Scientist: Which surface does this nanobody cover? The target is a bacterial type I secretion C-terminal target domain (VC_A0849 subclass).

The target sequence: MELMDFYNAIGENYDLLLSRLLSSDRIEKYLTIFFSENSIADLKNQIINNEFQSAINTAHTLKGVTSTLGFDRLASDICVIHGVLKNNETEKAGILCQKIVEEYERIYKLWCNIHSKDGVL

The starting nanobody: QVQLQESGGGLVQAGGSLRLSCTTSGFTDSIFFVSWFRQAPGEEREFVGRIYVRDDVTRYADSVKGRFTISRDNAKNTFYLQMNSLKTEDTAVYYCAAVKRGGIENYWGQGTQVTVSS

Predicted structure:
Amino acid sequence: MELMDFYNAIGENYDLLLSRLLSSDRIEKYLTIFFSENSIADLKNQIINNEFQSAINTAHTLKGVTSTLGFDRLASDICVIHGVLKNNETEKAGILCQKIVEEYERIYKLWCNIHSKDGVL
Amino acid sequence: QVQLQESGGGLVQAGGSLRLSCTTSGFTDSIFFVSWFRQAPGEEREFVGRIYVRDDVTRYADSVKGRFTISRDNAKNTFYLQMNSLKTEDTAVYYCAAVKRGGIENYWGQGTQVTVSS
Repeated sequence: MELMDFYNAIGENYDLLLSRLLSSDRIEKYLTIFFSENSIADLKNQIINNEFQSAINTAHTLKGVTSTLGFDRLASDICVIHGVLKNNETEKAGILCQKIVEEYERIYKLWCNIHSKDGVL
Repeated sequence: QVQLQESGGGLVQAGGSLRLSCTTSGFTDSIFFVSWFRQAPGEEREFVGRIYVRDDVTRYADSVKGRFTISRDNAKNTFYLQMNSLKTEDTAVYYCAAVKRGGIENYWGQGTQVTVSS
């Protein structure tokens, strides 16, 4: 599975992303960093442990990162949970977090398929 | 310091089996994935397989799929490459490599020779 196929499978626009980042190698590098850091799990744990200020900060960072990577649907959901957290709507935050984690995990599994083909050395 | 060390290479007859080990040290719990590569004389290094440590998702090159299996033992900080139904074409130096959480560069072992005789 190549990067274009990966972005098509998740419903995102690879050609637009490539026009902004100008390099498929750069996109692959950023994806590897994003998935290896696994900051969506940090957000989940912060909400579960009632560390809401940390969760606000993590959501803010993730909004920027996911938008940069062309994950526009995920970035939109993170923008919503960021606002919900700032308004102390903790029940809504829990529900949105579950949806975000499920979407992230689906994206991650699809990405694992393309990454082994690239033979990153 | 981060180190990887392969072991378990040797001479084996075609159709036989061999298990390679990759022992890691100097990594905290922050390895993102481990890959196996191989290189035969006069050829480019070839991807064999990878294991993603978070959830043990594995992926294999088509040439080894169904014959090779990657696994790990966290208590021993060791990754394994189980090679079954070996062919003479599998003769190569086998390398393990790891990428750390937040990183993109491989840390390489020194390699172990596998020789499959007919």

Colleague: It covers two mostly helical stretches of the target, K29 to N38 and Y104 to the terminal L121. Numbering is sequential along each chain, with no antibody scheme. The structures and binding outcomes here are all computer predictions, not measurements.

At the start, the binder's F32 in CDR1 sits against target F35, S36, Y108 and W111. CDR2 lies mainly along the C-terminal stretch, and CDR3 meets the earlier one. Each mutant is compared with the baseline, the best design so far.

Scientist: What happens with F33Y, R54K and I104H together, one swap in each binder CDR?

Colleague: That mutant is predicted to weaken binding. In the baseline, F33 rests on target H115, and I104 on target K29, T32 and I33. R54 hydrogen-bonds to target N38, forms a salt bridge with E105 and lies against Y108. The mutant has no reliable placement, so the loss cannot be assigned to any one swap.

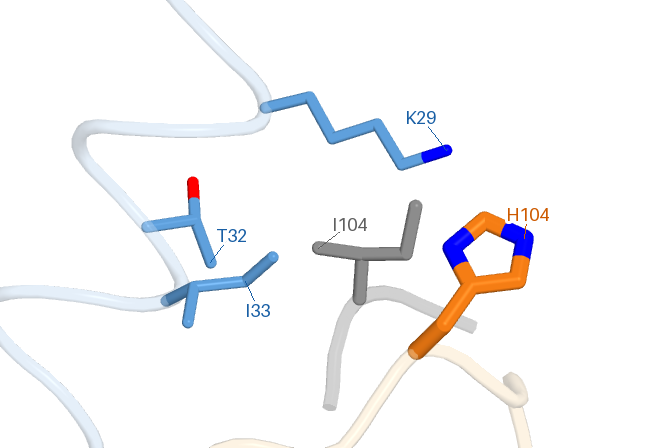
I104H is overlaid on the baseline pose near target K29, T32 and I33, with the old side chain gray, the new one orange and target residues blue. Dashes in these pictures mark polar contacts in a single prediction; the discussion ignores those that don't recur across predictions.

Scientist: And G103A, in CDR3?

Colleague: It is predicted to be harmless, with no clear gain. The glycine only grazes target T32 and S36, and alanine adds a similarly faint brush with I33. There seems to be room for a methyl group, but the baseline keeps glycine.

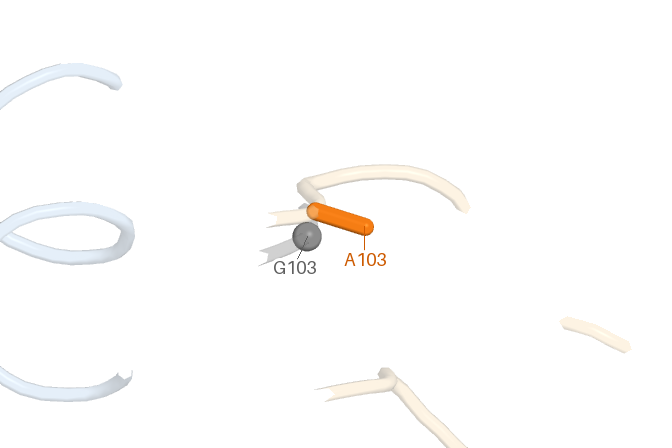
G103A is shown with no target residue close enough to draw.

Scientist: How about F33L in CDR1 with R50L and Y52K in CDR2?

Colleague: Together they are expected to reduce affinity sharply. All the original residues meet target H115, F33 by packing and R50 and Y52 by hydrogen bonds, and Y52 also covers W111 and C112. Stripping rings and polar partners from this patch may explain the loss, though the mutant's pose is uncertain and no swap is isolated.

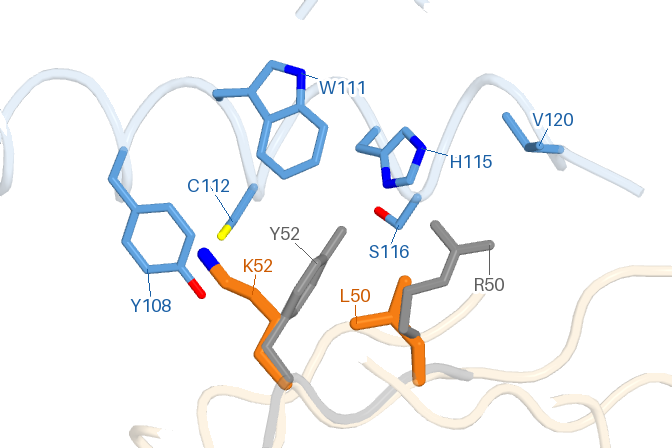
Y52K and R50L are overlaid on the baseline pose near target W111, C112 and H115.

Scientist: What does R101Y do in CDR3?

Colleague: It is predicted to impair binding severely. The arginine donates hydrogen bonds to the target backbone at S36 and E37. A rigid tyrosine probably cannot reach the same atoms, although there is no dependable pose to confirm that.

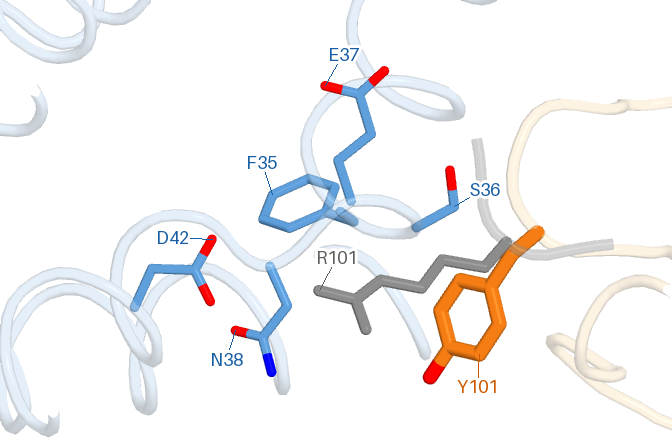
R101Y is shown with target S36, E37 and N38.

Scientist: And the same swap in CDR2, R54Y?

Colleague: It is predicted to be very harmful. Tyrosine could in principle lie against target Y108 as arginine does, but it has no positive charge to pair with E105. That remains an inference, since the mutant's position is unresolved.

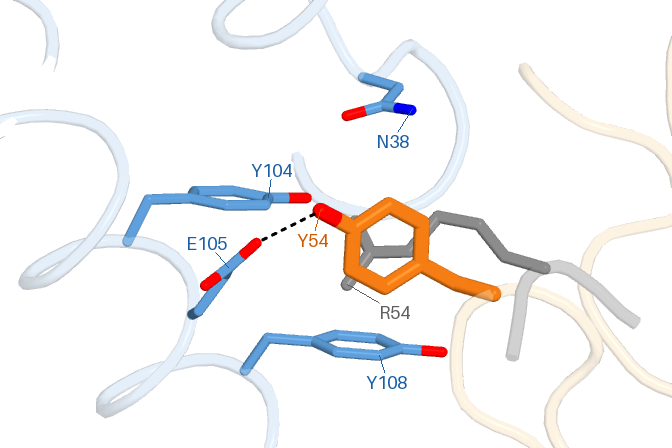
R54Y is shown with target N38, E105 and Y108.

Scientist: What about K100L, in CDR3?

Colleague: This swap is predicted to strengthen binding, and it enters the baseline. Lysine only skims target S36, and leucine makes no lasting target contact. Binder R101 now packs against S36, while binder R59 loses its packing on target S116. The benefit may come indirectly through loop shape; the leucine's contacts don't explain it.

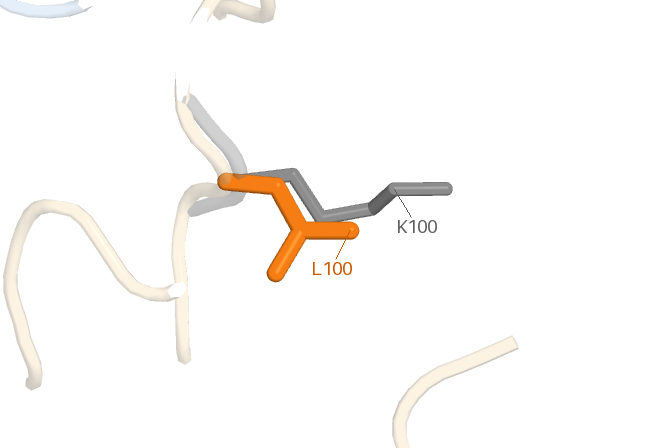
K100L is shown with no target residue near enough to draw.

Scientist: How does R50Y fare in CDR2?

Colleague: It is predicted to weaken binding greatly. R50 hydrogen-bonds to target H115, and the mutant finds no convincing pose. Tyrosine can form hydrogen bonds too, so arginine's reach, flexibility or charge may be what matters.

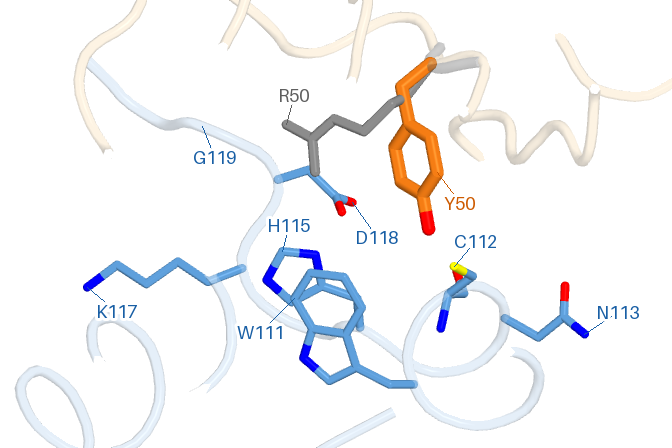
R50Y is overlaid on the baseline pose near target C112, H115 and D118.

Scientist: And V57I, also in CDR2?

Colleague: It is expected to enhance affinity, and is carried forward with K100L. Valine rests on target C112; isoleucine keeps that contact and also reaches K109. Its extra carbon plausibly fills space beside the nonpolar stem of that lysine.

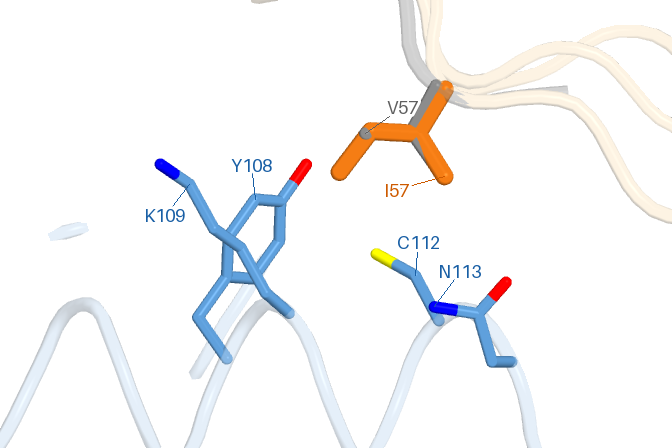
V57I is shown with target Y108, K109, C112 and N113.

Scientist: What does R54K do on its own?

Colleague: Affinity is expected to fall steeply. In this baseline, R54 pairs with target E105 and lies against Y108. Lysine retains the charge, yet the mutant cannot be placed reliably. Charge alone therefore seems insufficient, and arginine's flat guanidinium group may suit both the carboxylate and the aromatic ring.

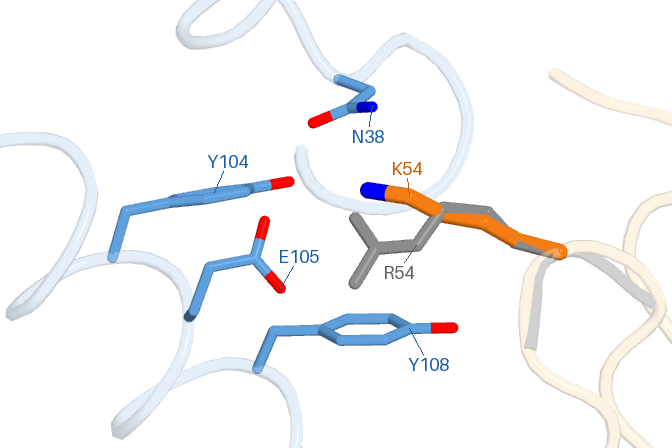
R54K is overlaid on the baseline pose near target N38, E105 and Y108.

Scientist: What about Y52R, in the same loop?

Colleague: That is predicted to be very harmful. The tyrosine ring sits against target W111 and C112, a largely nonpolar patch. A flexible, charged side chain is probably a poor substitute there, though the mutant gives no trustworthy pose.

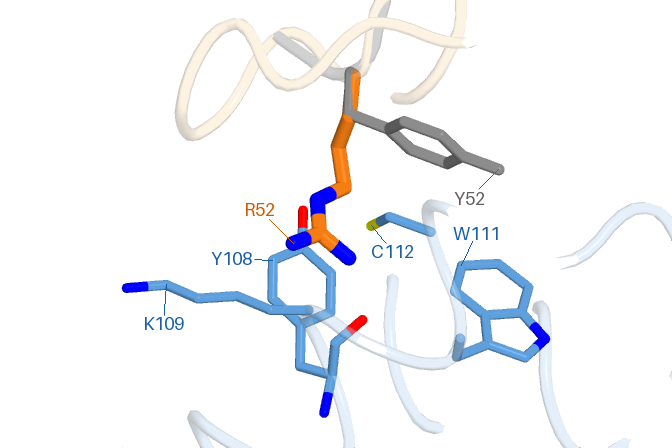
Y52R is overlaid on the baseline pose near target Y108, W111 and C112.

Scientist: Suppose T58Q in CDR2 comes with G103Q and I104K in CDR3?

Colleague: The combination is predicted to impair binding. Binder position 58 loses its faint contact with target N113, and Q103 merely brushes target T32, I33 and S36. Where I104 packs against target K29 and T32, K104 meets K29 and I33. Placing lysine beside lysine may be unfavorable, but the swaps' effects cannot be separated.

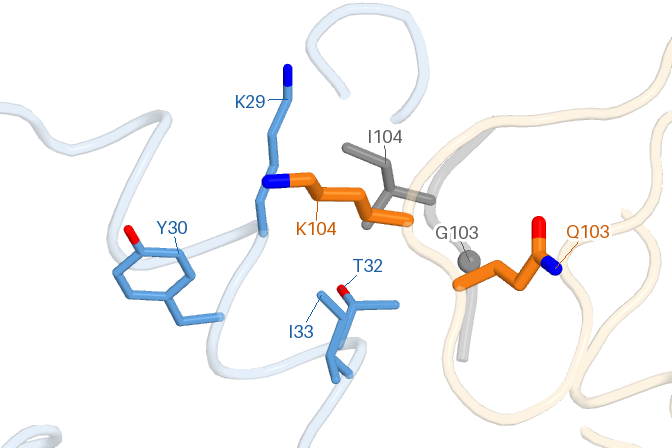
I104K and G103Q are shown with target K29, T32 and I33.

Scientist: And G103T, I104T and N106P, all in CDR3?

Colleague: This set is predicted to improve binding, and all three join the baseline. T104 keeps the packing on target K29 and T32 and adds I33. T103 grazes I33 as well as T32, and position 106 shifts its light contact from target L121 to V120. Replacing glycine and adding proline may stiffen the loop, but no single swap can take the credit.

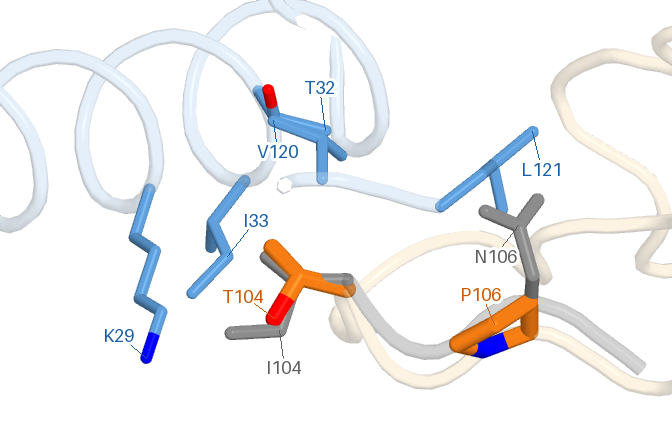
I104T and N106P are shown with target K29, T32, I33, V120 and L121.

Scientist: Back in CDR2, what does R54S do?

Colleague: It is expected to reduce affinity greatly. The hydrogen bond to target N38 and the salt bridge to E105 disappear, and packing on Y108 dwindles to a touch. Serine appears too short to span that gap.

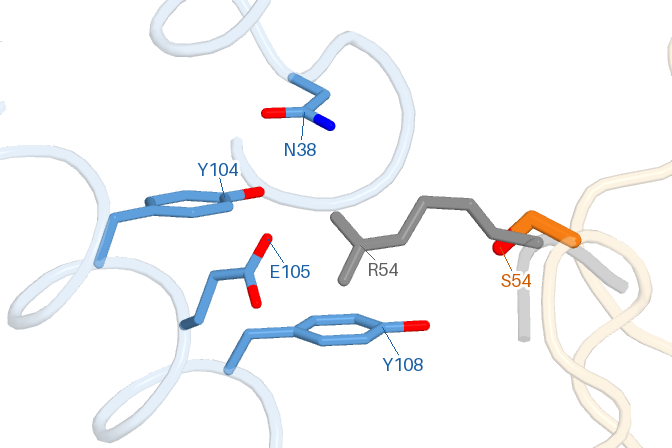
R54S is shown with target N38, E105 and Y108.

Scientist: How about T104L, in CDR3?

Colleague: Binding is predicted to weaken greatly. Leucine meets the same target residues as threonine, K29, T32 and I33, so these contacts don't explain it. Elsewhere, binder F33 and Y52 gain packing on target H115, while binder R59 shifts its packing from H115 to I114. Threonine and the earlier isoleucine both branch next to the backbone, and leucine's more distant branch may fit less well.

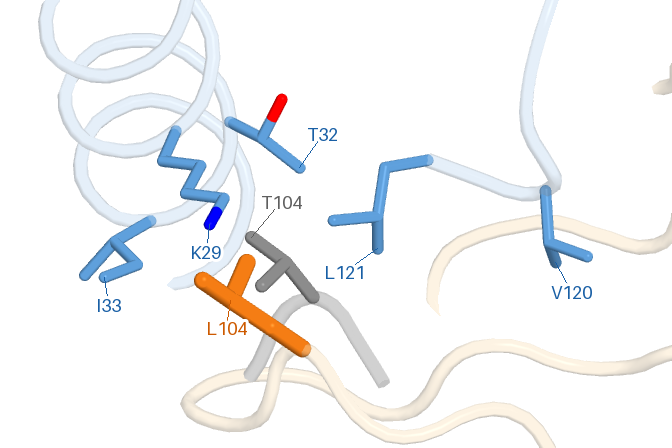
T104L is shown with target K29, T32 and I33.

Scientist: And F33Q, in CDR1?

Colleague: It is predicted to be harmful. F33, which in this baseline rests on target L121, gives way to a glutamine that hydrogen-bonds to the V120 backbone. Binder R59 gains a salt bridge to target D118, and binder F47 and R101 gain packing on D118 and E37, respectively. However, binder F32 loses target T32, and R54 loses its bond to N38. The new contacts apparently don't repay the lost ones.

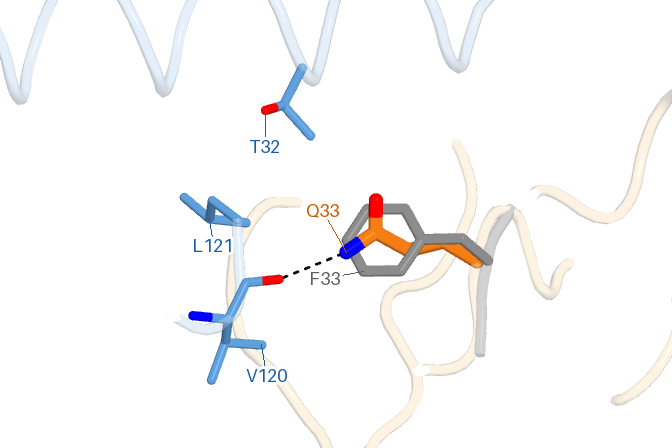
F33Q is shown with target T32, V120 and L121.

Scientist: What happens with D55V, in CDR2?

Colleague: That swap is predicted to impair binding severely. D55 forms a salt bridge with target K109 in the starting design, but here only skims Y108 and K109. Valine packs against Y108, yet binder R54 loses its bond to target N38, and binder R101 its packing on S36. The aspartate may help through its charge, or by holding the loop around R54 in shape.

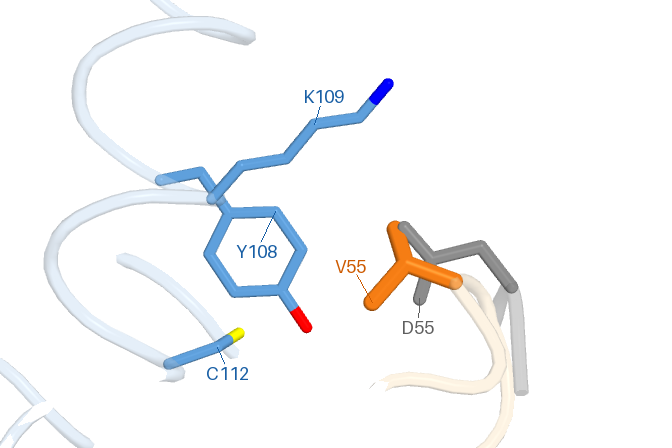
D55V is shown with target Y108, K109 and C112.

Scientist: And next door, R54P?

Colleague: It is predicted to weaken binding. Proline gives up arginine's polar links to target N38 and E105 and only grazes Y108. The penalty is smaller than with serine, a difference their similar contacts leave unexplained.

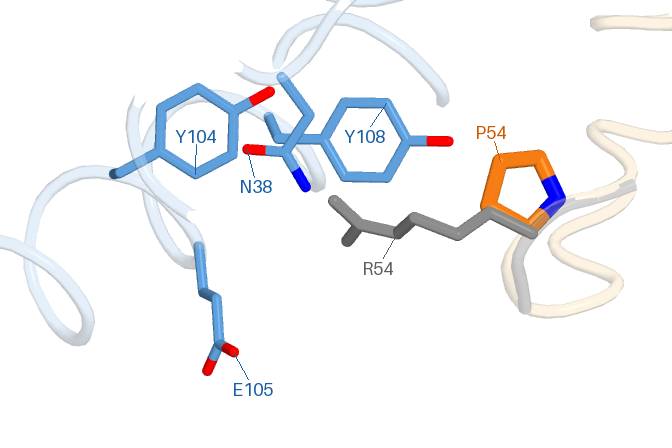
R54P is shown with target N38, E105 and Y108.

Scientist: What about R50G?

Colleague: It is expected to reduce affinity sharply. R50 hydrogen-bonds to target H115 and leans on L121, whereas glycine holds no stable contact. Binder F33 and F47 pick up target V120 and G119, respectively, but F32 loses T32 and R54 loses its bond to N38. This suggests that removing the side chain unsettles the wider interface.

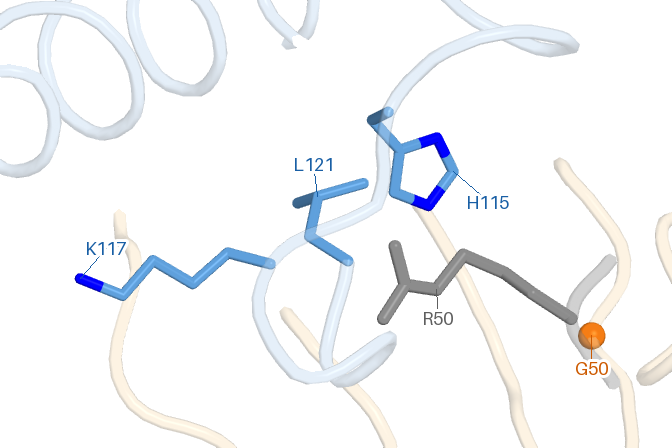
R50G is shown with target H115, K117 and L121.

Scientist: And P106Y, in CDR3?

Colleague: It is predicted to leave binding about the same, so proline stays. Proline just brushes target V120, while tyrosine packs against it and hydrogen-bonds to the G119 backbone. Those additions bring no clear benefit, perhaps because the target's tail is mobile or because proline's rigidity is lost.

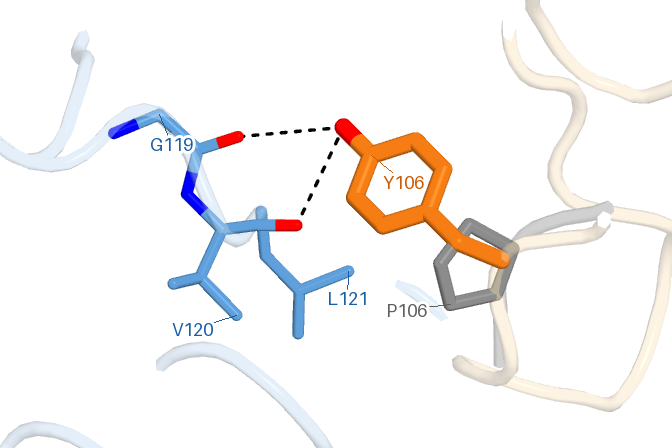
P106Y is shown with target G119, V120 and L121.

Scientist: Which design comes out best overall?

Colleague: The one carrying V57I, K100L, G103T, I104T and N106P. It is predicted to bind far better than the start, and its interface is modelled with confidence.

Its sequence: QVQLQESGGGLVQAGGSLRLSCTTSGFTDSIFFVSWFRQAPGEEREFVGRIYVRDDITRYADSVKGRFTISRDNAKNTFYLQMNSLKTEDTAVYYCAAVLRGTTEPYWGQGTQVTVSS

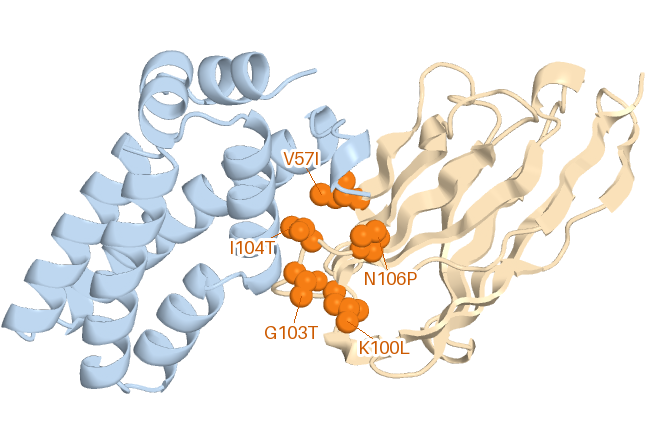
The final complex is shown with the target pale blue, the binder pale orange and the side chains that differ from the start as orange spheres.

Scientist: So what does this target want from a binder?

Colleague: The predictions favor a CDR2 that combines well-placed polar groups with nonpolar packing. Binder position 54 wants arginine, facing target N38, E105 and Y108; lysine, tyrosine, serine and proline all fall short. Position 50 also favors arginine, against target H115 and L121. Binder Y52 suits target W111 and C112, isoleucine at 57 extends the packing to K109, and aspartate is preferred to valine at 55 despite its light contact.

In CDR1, the predictions favor phenylalanine over glutamine at 33, beside target L121. Binder F32 bridges both target stretches, while in the other loops R59 engages target N113 and H115 and the G102 backbone bonds to S36, though no swap tests those three. CDR3 does best with leucine at 100, arginine at 101 beside target S36, and the combination of T103, T104 and P106, with T104 against target K29, T32 and I33.

The changes to avoid are replacing the arginines at 50, 54 and 101, trading the rings at 33 and 52 for flexible polar side chains, and putting leucine at 104. Extra contacts alone are a poor guide, since those gained on the target's tail at G119 and V120 bring no predicted improvement in binding.